Engineer: The target is the alpha subunit of acetyl-CoA–acetoacetyl-CoA transferase from Paracoccaceae, possibly a single domain of it: MKGALRPEAAAELIPEGASLMIGGFMGVGTPERMIDALVARGVGGLTVIANDTAMPGRGIGKLISSGQVARVIASHIGLNPETQAQMIAGRIACELVPQGTLVERIRAGGMGLGGVLTPTGLGTEVEIGKQTVEVEGRRFLVETPLKADFALIGAWQADYIGNLAYLLTAHNFNPVMALAGHTVIAEPESIVPVGVIPPDAVKTPGVLVDHLLIRAQ

The starting binder is a nanobody: QVQLVESGGGLVQAGGSLRLSCAASGFTFIFNVMAWYRQAPGKEREWVAAINTNSDKIRYADSVKGRFTISRDNAKNTVYLQMNSLKPEDTAVYYCNVYIFYWDGNISYYWGQGTQVTVSA

Predicted starting complex, target first:
């Protein structure tokens, strides 16, 4: 079975100060057991790249509550007053990125591109400190690619060789993060034999996945 | 139409070396992961090594680490497997595989026909 690890062993791979892409959208498709193991481990100084930081006591919100996060790159922190408070207090460095831009920066990182040209954020605070270019008379922001040391992926099913399938709304950031993480740890709801997931349903091929998270018992 | 053609297999004595090549054709150069698999008689096909487009993520099966090196030449659309310190246990048909990633999230994958590697004691 593809590099299988219990949650505790997977958490031991993640050093102080690591950058993490964590899948999910408003709690859907979030690798909850992996997050719980990181909280229990107590590793700090983390950079978290995710759509949102969830709510206190849920998903990524648990990492925020424990004080383990030093930096957030996200599209939304509005559901988590603890993230907002820590940002205001200077304990978390927060970069807010429009959602579509965040997805494309991650994809560009995974696919080896130098960045993304987008009109999104022109004339707003998003533009501050960023390069602009003109293409055919139109202005664009230059958004840089994103990569991470680890991608922590929530999946519906995995097979024994690490092919992943997602349920519709749980698809979200998980597949693009699997492209952009150096080490990919996948947390499936269930693990099935090779061949059970139809080829067309495989949205992350096992060749991208380094470890499958197995249940404790 | 996508084609993968392996070459470089053959008979070699234990401790020897071989270099496998896999020439890909039938697609424009796009972002992909190329890999080697092998299958010994009566055994399941097993993964050996993989390399991404930019060669900045490379992975090996534990059984070949330190002995095998995967590399690629994107100008020739070719992936290589340098196999050193060969053992009789490395005897298998070696298959090339490519995963092609599209912007819409779709993935295509293709297999070659395989090349025989036989390592004699």
């Amino acid at each position: 079975m593809k590099g299988a690890l219990r949650p505790e062993a997977a958490a031991e791979l993640i050093p102080e100060g690591a950058s993490l892409m964590i899948g999910g959208f408003m709690g859907v498709g979030t690798p909850e057991r992996m997050i719980d193991a990181l909280v229990a481990r107590g590793v700090g100084g983390l950079t978290v790249i995710a759509n949102d930081t969830a709510m206190p006591g849920r998903g990524i919100g648990k990492l925020i509550s424990s004080g383990q996060v030093a930096r957030v790159i996200a599209s939304h922190i509005g559901l988590n007053p603890e993230t907002q408070a820590q940002m205001i207090a200077g304990r978390i460095a927060c970069e807010l990125v429009p959602q579509g831009t965040l997805v494309e920066r991650i994809r560009a990182g995974g696919m080896g591109l130098g960045g993304v040209l987008t009109p999104t954020g022109l004339g707003t605070e998003v533009e501050i400190g960023k390069q602009t270019v003109e293409v055919e008379g139109r202005r664009f922001l230059v958004e840089t690619p994103l990569k991470a040391d680890f991608a922590l992926i929530g999946a519906w099913q995995a097979d024994y060789i690490g092919n992943l399938a997602y349920l519709l709304t749980a698809h979200n950031f998980n597949p693009v993060m699997a492209l952009a993480g150096h080490t990919v740890i996948a947390e499936p709801e269930s693990i099935v034999p090779v061949g059970v997931i139809p080829p067309d349903a495989v949205k992350t091929p096992g060749v991208l996945v380094d470890h499958l998270l197995i249940r404790a018992q | 139409q996508v084609q993968l053609v392996e070459s470089g297999g053959g008979l070699v004595q234990a401790g020897g070396s071989l270099r496998l090549s896999c020439a890909a054709s039938g697609f424009t150069f796009i972002f992909n992961v190329m890999a080697w698999y092998r299958q010994a008689p009566g055994k399941e096909r097993e993964w050996v090594a993989a390399i991404n487009t930019n060669s900045d993520k490379i992975r090996y099966a534990d059984s070949v680490k330190g002995r095998f090196t995967i590399s690629r030449d994107n100008a020739k659309n070719t992936v290589y497997l340098q196999m050193n310190s060969l053992k009789p246990e490395d005897t298998a048909v070696y298959y090339c595989n490519v995963y092609i990633f599209y912007w819409d999230g779709n993935i295509s994958y293709y297999w070659g026909q395989g090349t025989q590697v036989t390592v004699s004691a």

With each chain numbered sequentially, rather than by an antibody scheme, how does it sit?

Analyst: All structures and outcomes here are computed, not measured, and real binding may differ. In the binder's CDR1 loop, Phe31 lies against target Met111 and Leu113, and Val33 against target Val207. In CDR2, Lys57 and Arg59 both form salt bridges with target Asp210 and hydrogen bonds to the target's His182 backbone, while Asp56 pairs with target Lys147.

In CDR3, Tyr99, Phe101 and Ile107 surround target Pro205, Trp103 covers target Arg107, Met111 and Leu113, and Tyr109 rests on target Pro199.

Engineer: Following R59Q, how does the binder compare with the starting design?

Analyst: It is predicted to bind far worse. Arginine engages target Asp210 and His182, whereas the glutamine variant cannot be placed reliably. Losing the positive charge may be what costs this particular design.

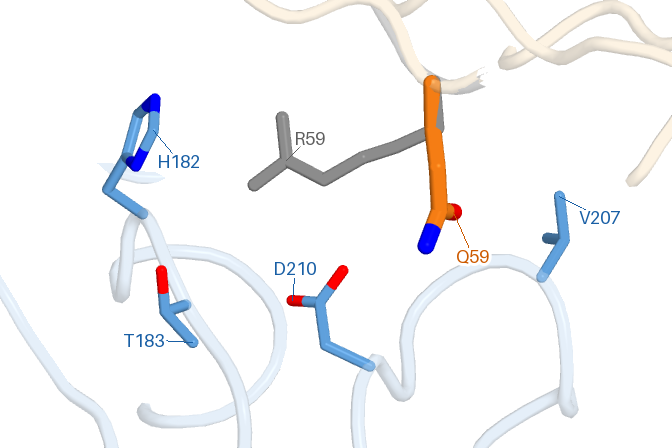
R59Q overlaid on the earlier pose, with the old side chain gray, the new one orange, and target His182, Val207 and Asp210 blue. In every panel, a dashed line is a polar contact in that particular model; the text goes by what most predictions agree on, which may be fewer bonds.

Engineer: Does R59Y make the binder less effective?

Analyst: Yes, far less, by prediction, and its position on the target becomes uncertain. Tyrosine is large and can form hydrogen bonds, but it cannot reproduce arginine's salt bridge to target Asp210.

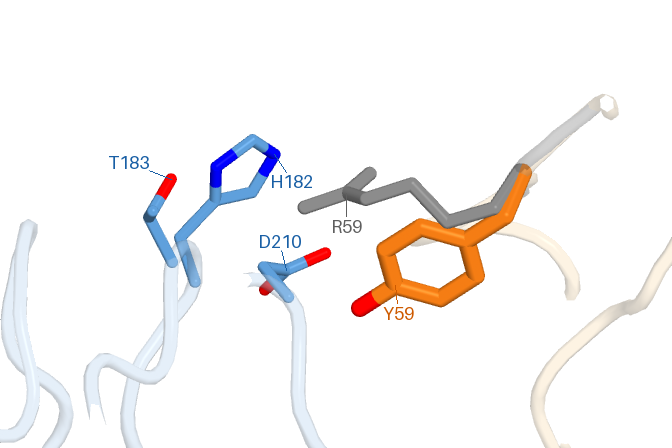
R59Y overlaid on the earlier pose, beside target His182, Thr183 and Asp210.

Engineer: Should the Y109L variant bind worse than the starting design?

Analyst: No, it is predicted to bind better, and it becomes the current lead. Tyrosine touches target Pro199, while the smaller leucine has no consistent partner in this design, so the contacts do not explain the gain.

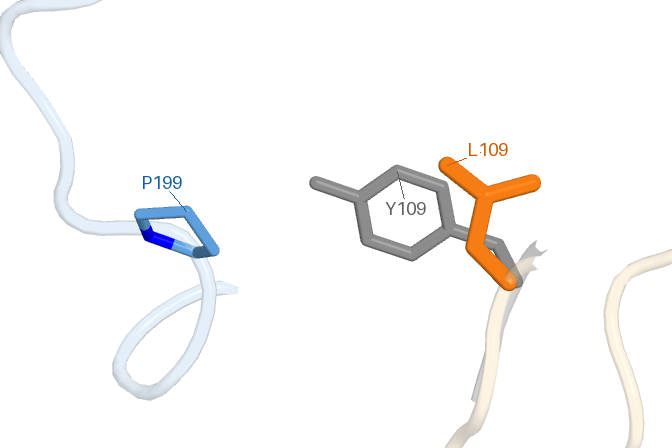
Y109L beside target Pro199.

Engineer: If we introduce Y99F/I107L, should we expect an improvement?

Analyst: No, expect a steep decline. In the current lead both CDR3 residues meet target Pro205, and the tyrosine also reaches target Val207. Removing a hydroxyl and moving a branch look conservative, yet the variant has no dependable placement. Either replacement could be responsible.

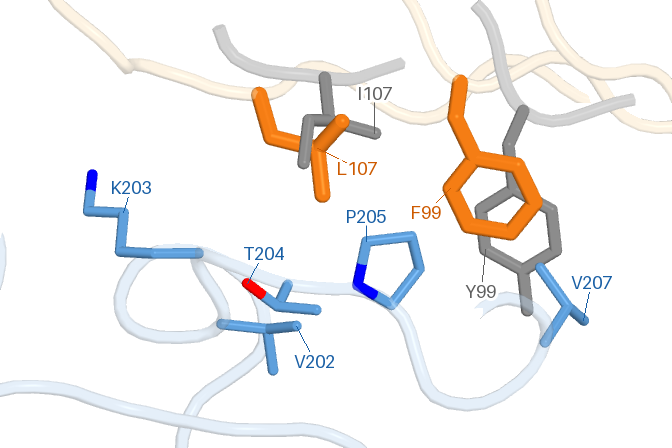
Y99F/I107L with target Val202, Pro205 and Val207.

Engineer: After R59L/F101L, how does binding compare with the current lead?

Analyst: It is computed to be far worse, with no clear binding arrangement. The step removes both the charge facing target Asp210 and the ring lying among target Leu179, Pro205 and Leu208. Their effects cannot be separated.

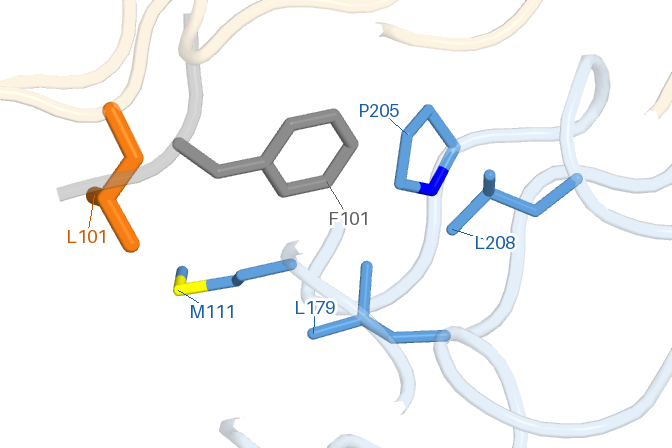
F101L overlaid on the earlier pose, among target Met111, Leu179, Pro205 and Leu208.

Engineer: Does F31L weaken the binder?

Analyst: Yes, the predicted loss is large. Leucine keeps target Met111 but exchanges target Leu113 for Leu179, and binder Lys57 gains a hydrogen bond to the target's Gly181 backbone. Hydrophobicity alone seems insufficient here, and a shorter, branched side chain may fit less well than the ring.

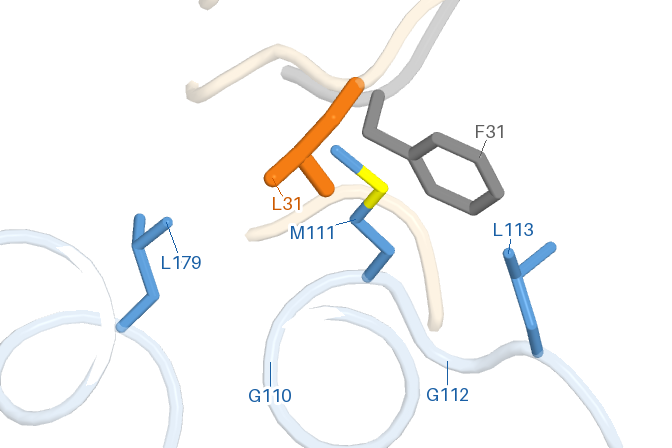
F31L with target Met111, Leu113 and Leu179.

Engineer: Would F31N/L109Y bind worse than the current lead?

Analyst: Yes, it is predicted to be worse. Polar asparagine keeps target Met111 but loses target Leu113, and the restored tyrosine only grazes target Pro199. Because this also undoes a favorable replacement, the asparagine's share is unclear.

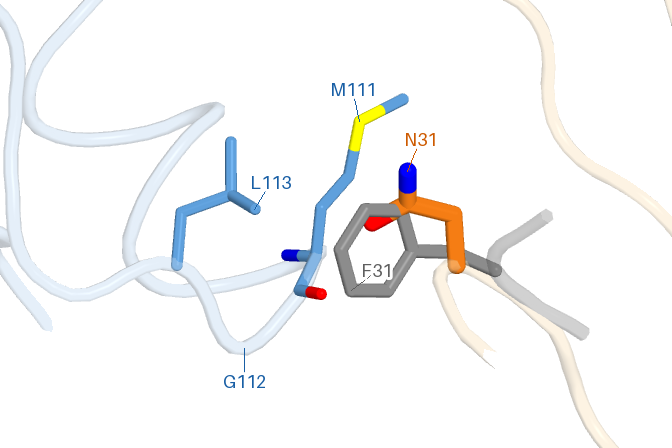
F31N with target Met111, Gly112 and Leu113.

Engineer: Should we expect K57G/R59N to improve the binder?

Analyst: No, expect a large drop, with no trustworthy placement. The original CDR2 side chains supply salt bridges to target Asp210 and hydrogen bonds to the target backbone at His182 and Leu208. Glycine and asparagine lack their charge and reach, which probably leaves that patch unanchored.

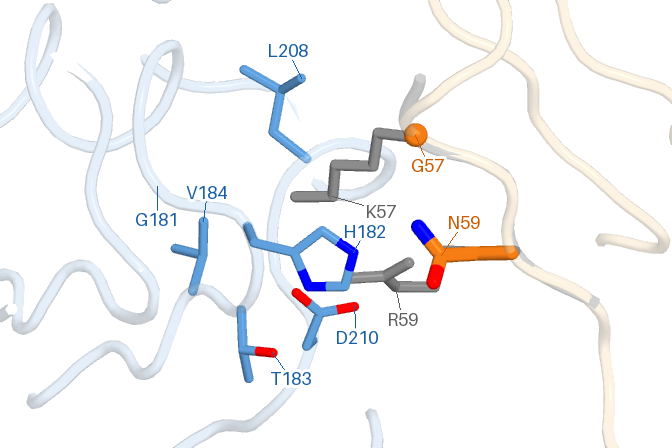
K57G/R59N overlaid on the earlier pose, near target His182, Leu208 and Asp210.

Engineer: How does Y99F/I107M compare with the current lead?

Analyst: Its predicted binding is far worse. Phenylalanine retains target Pro205 and Val207, and methionine keeps target Pro205 while adding Val202. Binder Val33 loses target Val207, though binder Trp47 picks it up. These contacts do not readily explain the drop. Both steps containing Y99F fare badly, which suggests that the hydroxyl matters, but both also replace binder Ile107.

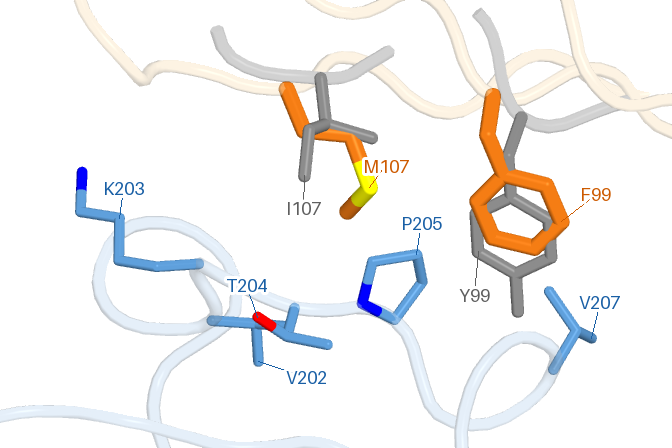
Y99F/I107M with target Val202, Pro205 and Val207.

Engineer: Does F31L/Y99L render the binder less effective?

Analyst: Yes, far less in the prediction, which cannot settle where it sits. The step removes one ring from target Met111 and Leu113 and another from target Pro205 and Val207. F31L is already damaging alone, so this says little about Y99L.

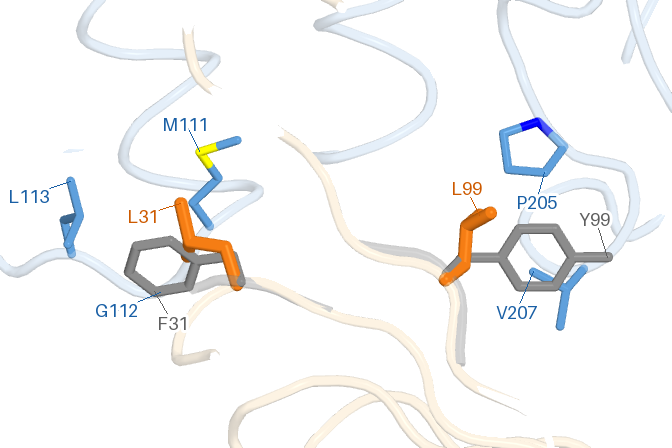
F31L/Y99L overlaid on the earlier pose, with target Met111, Leu113, Pro205 and Val207.

Engineer: Should the F31D/I107P variant bind worse than the current lead?

Analyst: Yes, it is expected to be far worse, and its placement is unresolved. Aspartate brings a charge where phenylalanine meets the target's nonpolar Met111 and Leu113. Proline replaces the isoleucine against target Pro205 and restricts the CDR3 backbone. Either could plausibly disrupt the interface.

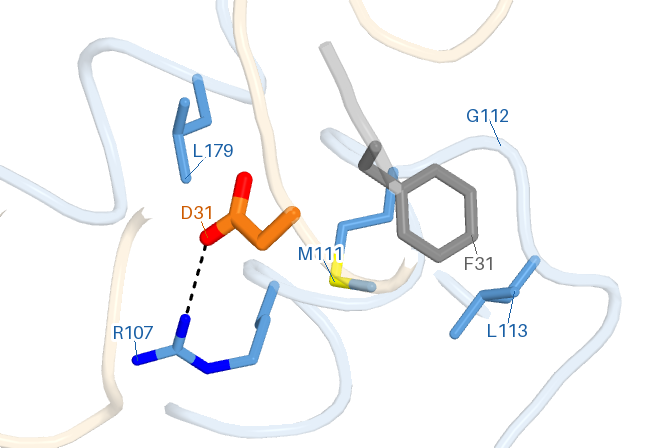
F31D with target Arg107, Met111, Leu113 and Leu179.

Engineer: With F31N/N32A, should we expect a gain?

Analyst: No, expect a large decline. Binder position 31 keeps only target Met111, and position 32 has no lasting contact before or after. Binder Ala50 and Thr53 gain contacts, but binder Val33, Asn54 and Trp103 lose theirs with target Val207, Gly112 and Met111, respectively. Changing CDR1 appears to disturb all three loops.

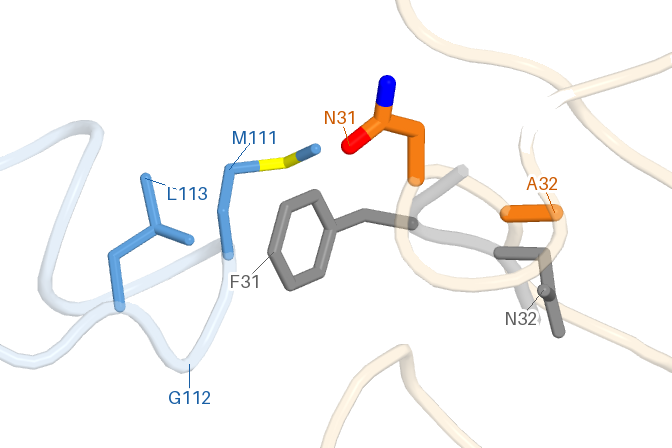
F31N/N32A with target Met111, Gly112 and Leu113.

Engineer: Following V33I/G105D, how does the binder compare?

Analyst: It is predicted to bind comparably, so the current lead stays. Isoleucine keeps target Val207 and adds Leu208. Where glycine has no regular partner, aspartate forms a salt bridge with target Arg107 and touches target His171. The added contacts bring no net benefit, perhaps because burying a charge or losing glycine's flexibility offsets them.

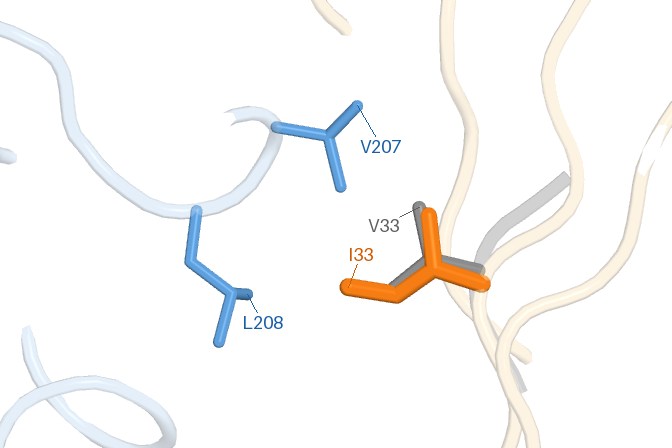
V33I with target Val207 and Leu208.

Engineer: Does V33L make the binder less effective?

Analyst: Yes, predicted binding is weaker. Leucine also reaches target Leu208 alongside Val207, but binder Lys57 loses its salt bridge to target Asp210 while gaining a backbone hydrogen bond at target Gly181. Leucine's shape may shift the neighboring polar contacts unfavorably.

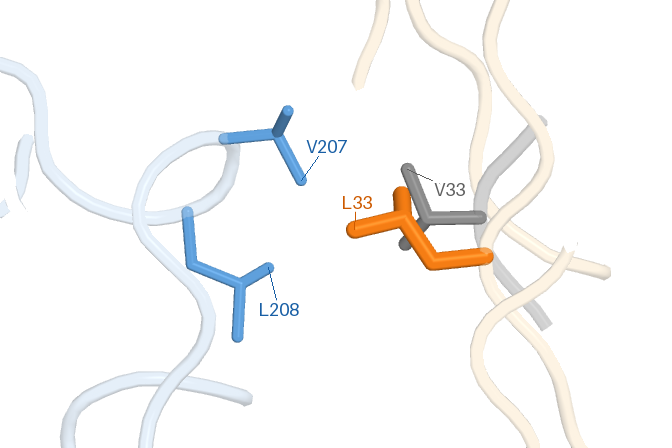
V33L with target Val207 and Leu208.

Engineer: Would F31M/N54F bind worse than the current lead?

Analyst: No, it is predicted to bind better, and both replacements join Y109L in the current lead. Methionine keeps target Met111 but gives up Leu113. In CDR2, asparagine's hydrogen bond to the target's Gly112 backbone gives way to a ring lying against target Met111 and Gly112. The pair may cover this nonpolar patch better, although neither replacement is assessed alone.

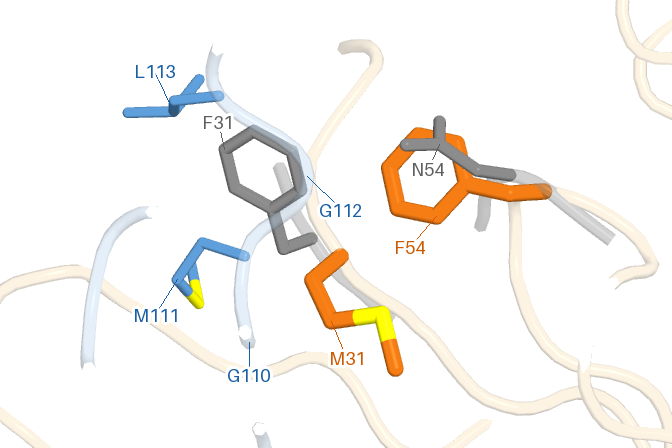
F31M/N54F with target Gly110, Met111, Gly112 and Leu113.

Engineer: If we introduce R59Q/Y102R, should the binder improve?

Analyst: Yes, improvement is expected, and this becomes the current lead. Binder position 59 leaves target Asp210 and His182. As glutamine, it hydrogen-bonds to the target backbone at Ile161 and Val207 and touches target Lys2. Binder position 102 only brushes target Met111 with either side chain.

Elsewhere, binder Val33 adds target Pro205 and Leu208, and binder Trp47 meets target Ile161, while binder Asp56 and Tyr99 lose target Lys147 and Val207, respectively. R59Q alone is very unfavorable in the starting design, so its effect seems to depend on Y102R, the earlier replacements, or both.

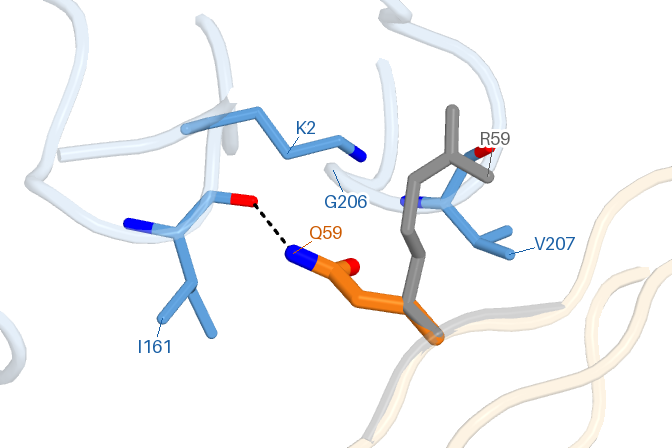
R59Q with the old binder overlaid on the new pose, near target Lys2, Ile161, Gly206 and Val207.

Engineer: After K57R/L109D, how does binding compare with the current lead?

Analyst: It is computed to be far worse. Arginine preserves lysine's links to target His182 and Asp210 but trades target Val207 for Leu208. Binder Leu109, which in this lead rests on target Pro199, becomes an aspartate against target Asp200. Repulsion between those acids is a plausible cause, though the bulkier arginine may contribute.

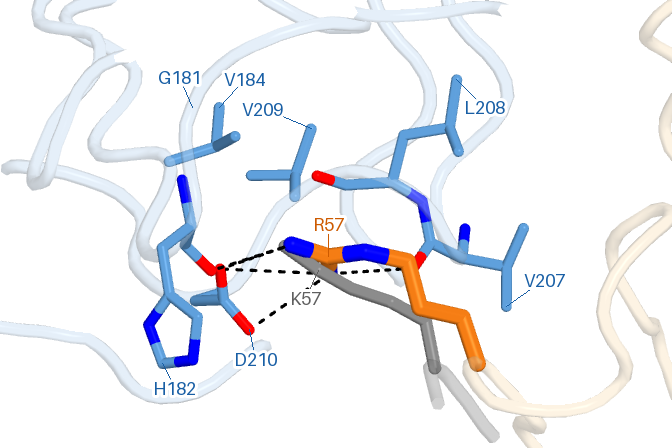
K57R with target His182, Val207, Leu208 and Asp210.

Engineer: Which design comes out best overall?

Analyst: The one carrying F31M/N54F/R59Q/Y102R/Y109L. Its interface is modelled with confidence, and it is predicted to bind far better than the start: QVQLVESGGGLVQAGGSLRLSCAASGFTFIMNVMAWYRQAPGKEREWVAAINTFSDKIQYADSVKGRFTISRDNAKNTVYLQMNSLKPEDTAVYYCNVYIFRWDGNISLYWGQGTQVTVSA

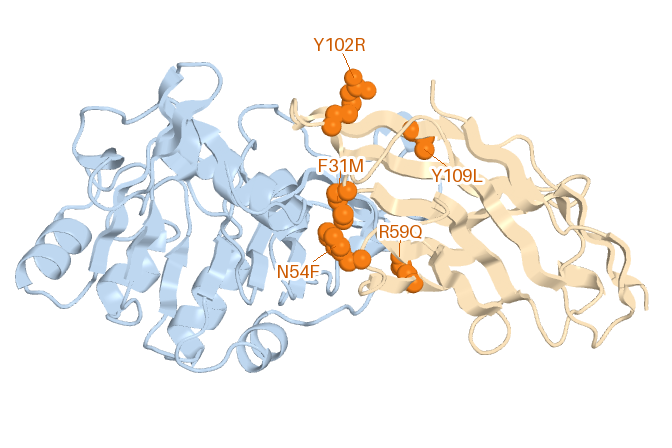
The final complex, with the target pale blue, the binder pale orange, and side chains that differ from the start as orange spheres.

Engineer: What does this target want from a binder?

Analyst: The predictions favor hydrophobic cover over two neighboring patches. Binder Met31, Phe54 and Trp103 surround target Met111, while binder Val33, Tyr99, Phe101 and Ile107 cover the target surface around Pro205, Val207 and Leu208. Shape appears to matter too: binder position 33 favors valine over leucine, and position 109 favors leucine over tyrosine.

They also favor polar anchors in CDR2, with binder Lys57 paired to target Asp210. Binder position 59 suits arginine in the starting context and a backbone-bonding glutamine in the final one.

They discourage leucine at binder position 31, along with combinations that put asparagine or aspartate there, strip both CDR2 positive charges at positions 57 and 59, replace Tyr99 and Ile107 together, or bring an acid beside target Asp200. Extra contacts alone do not ensure better predicted binding, and each replacement needs judging in the design that carries it.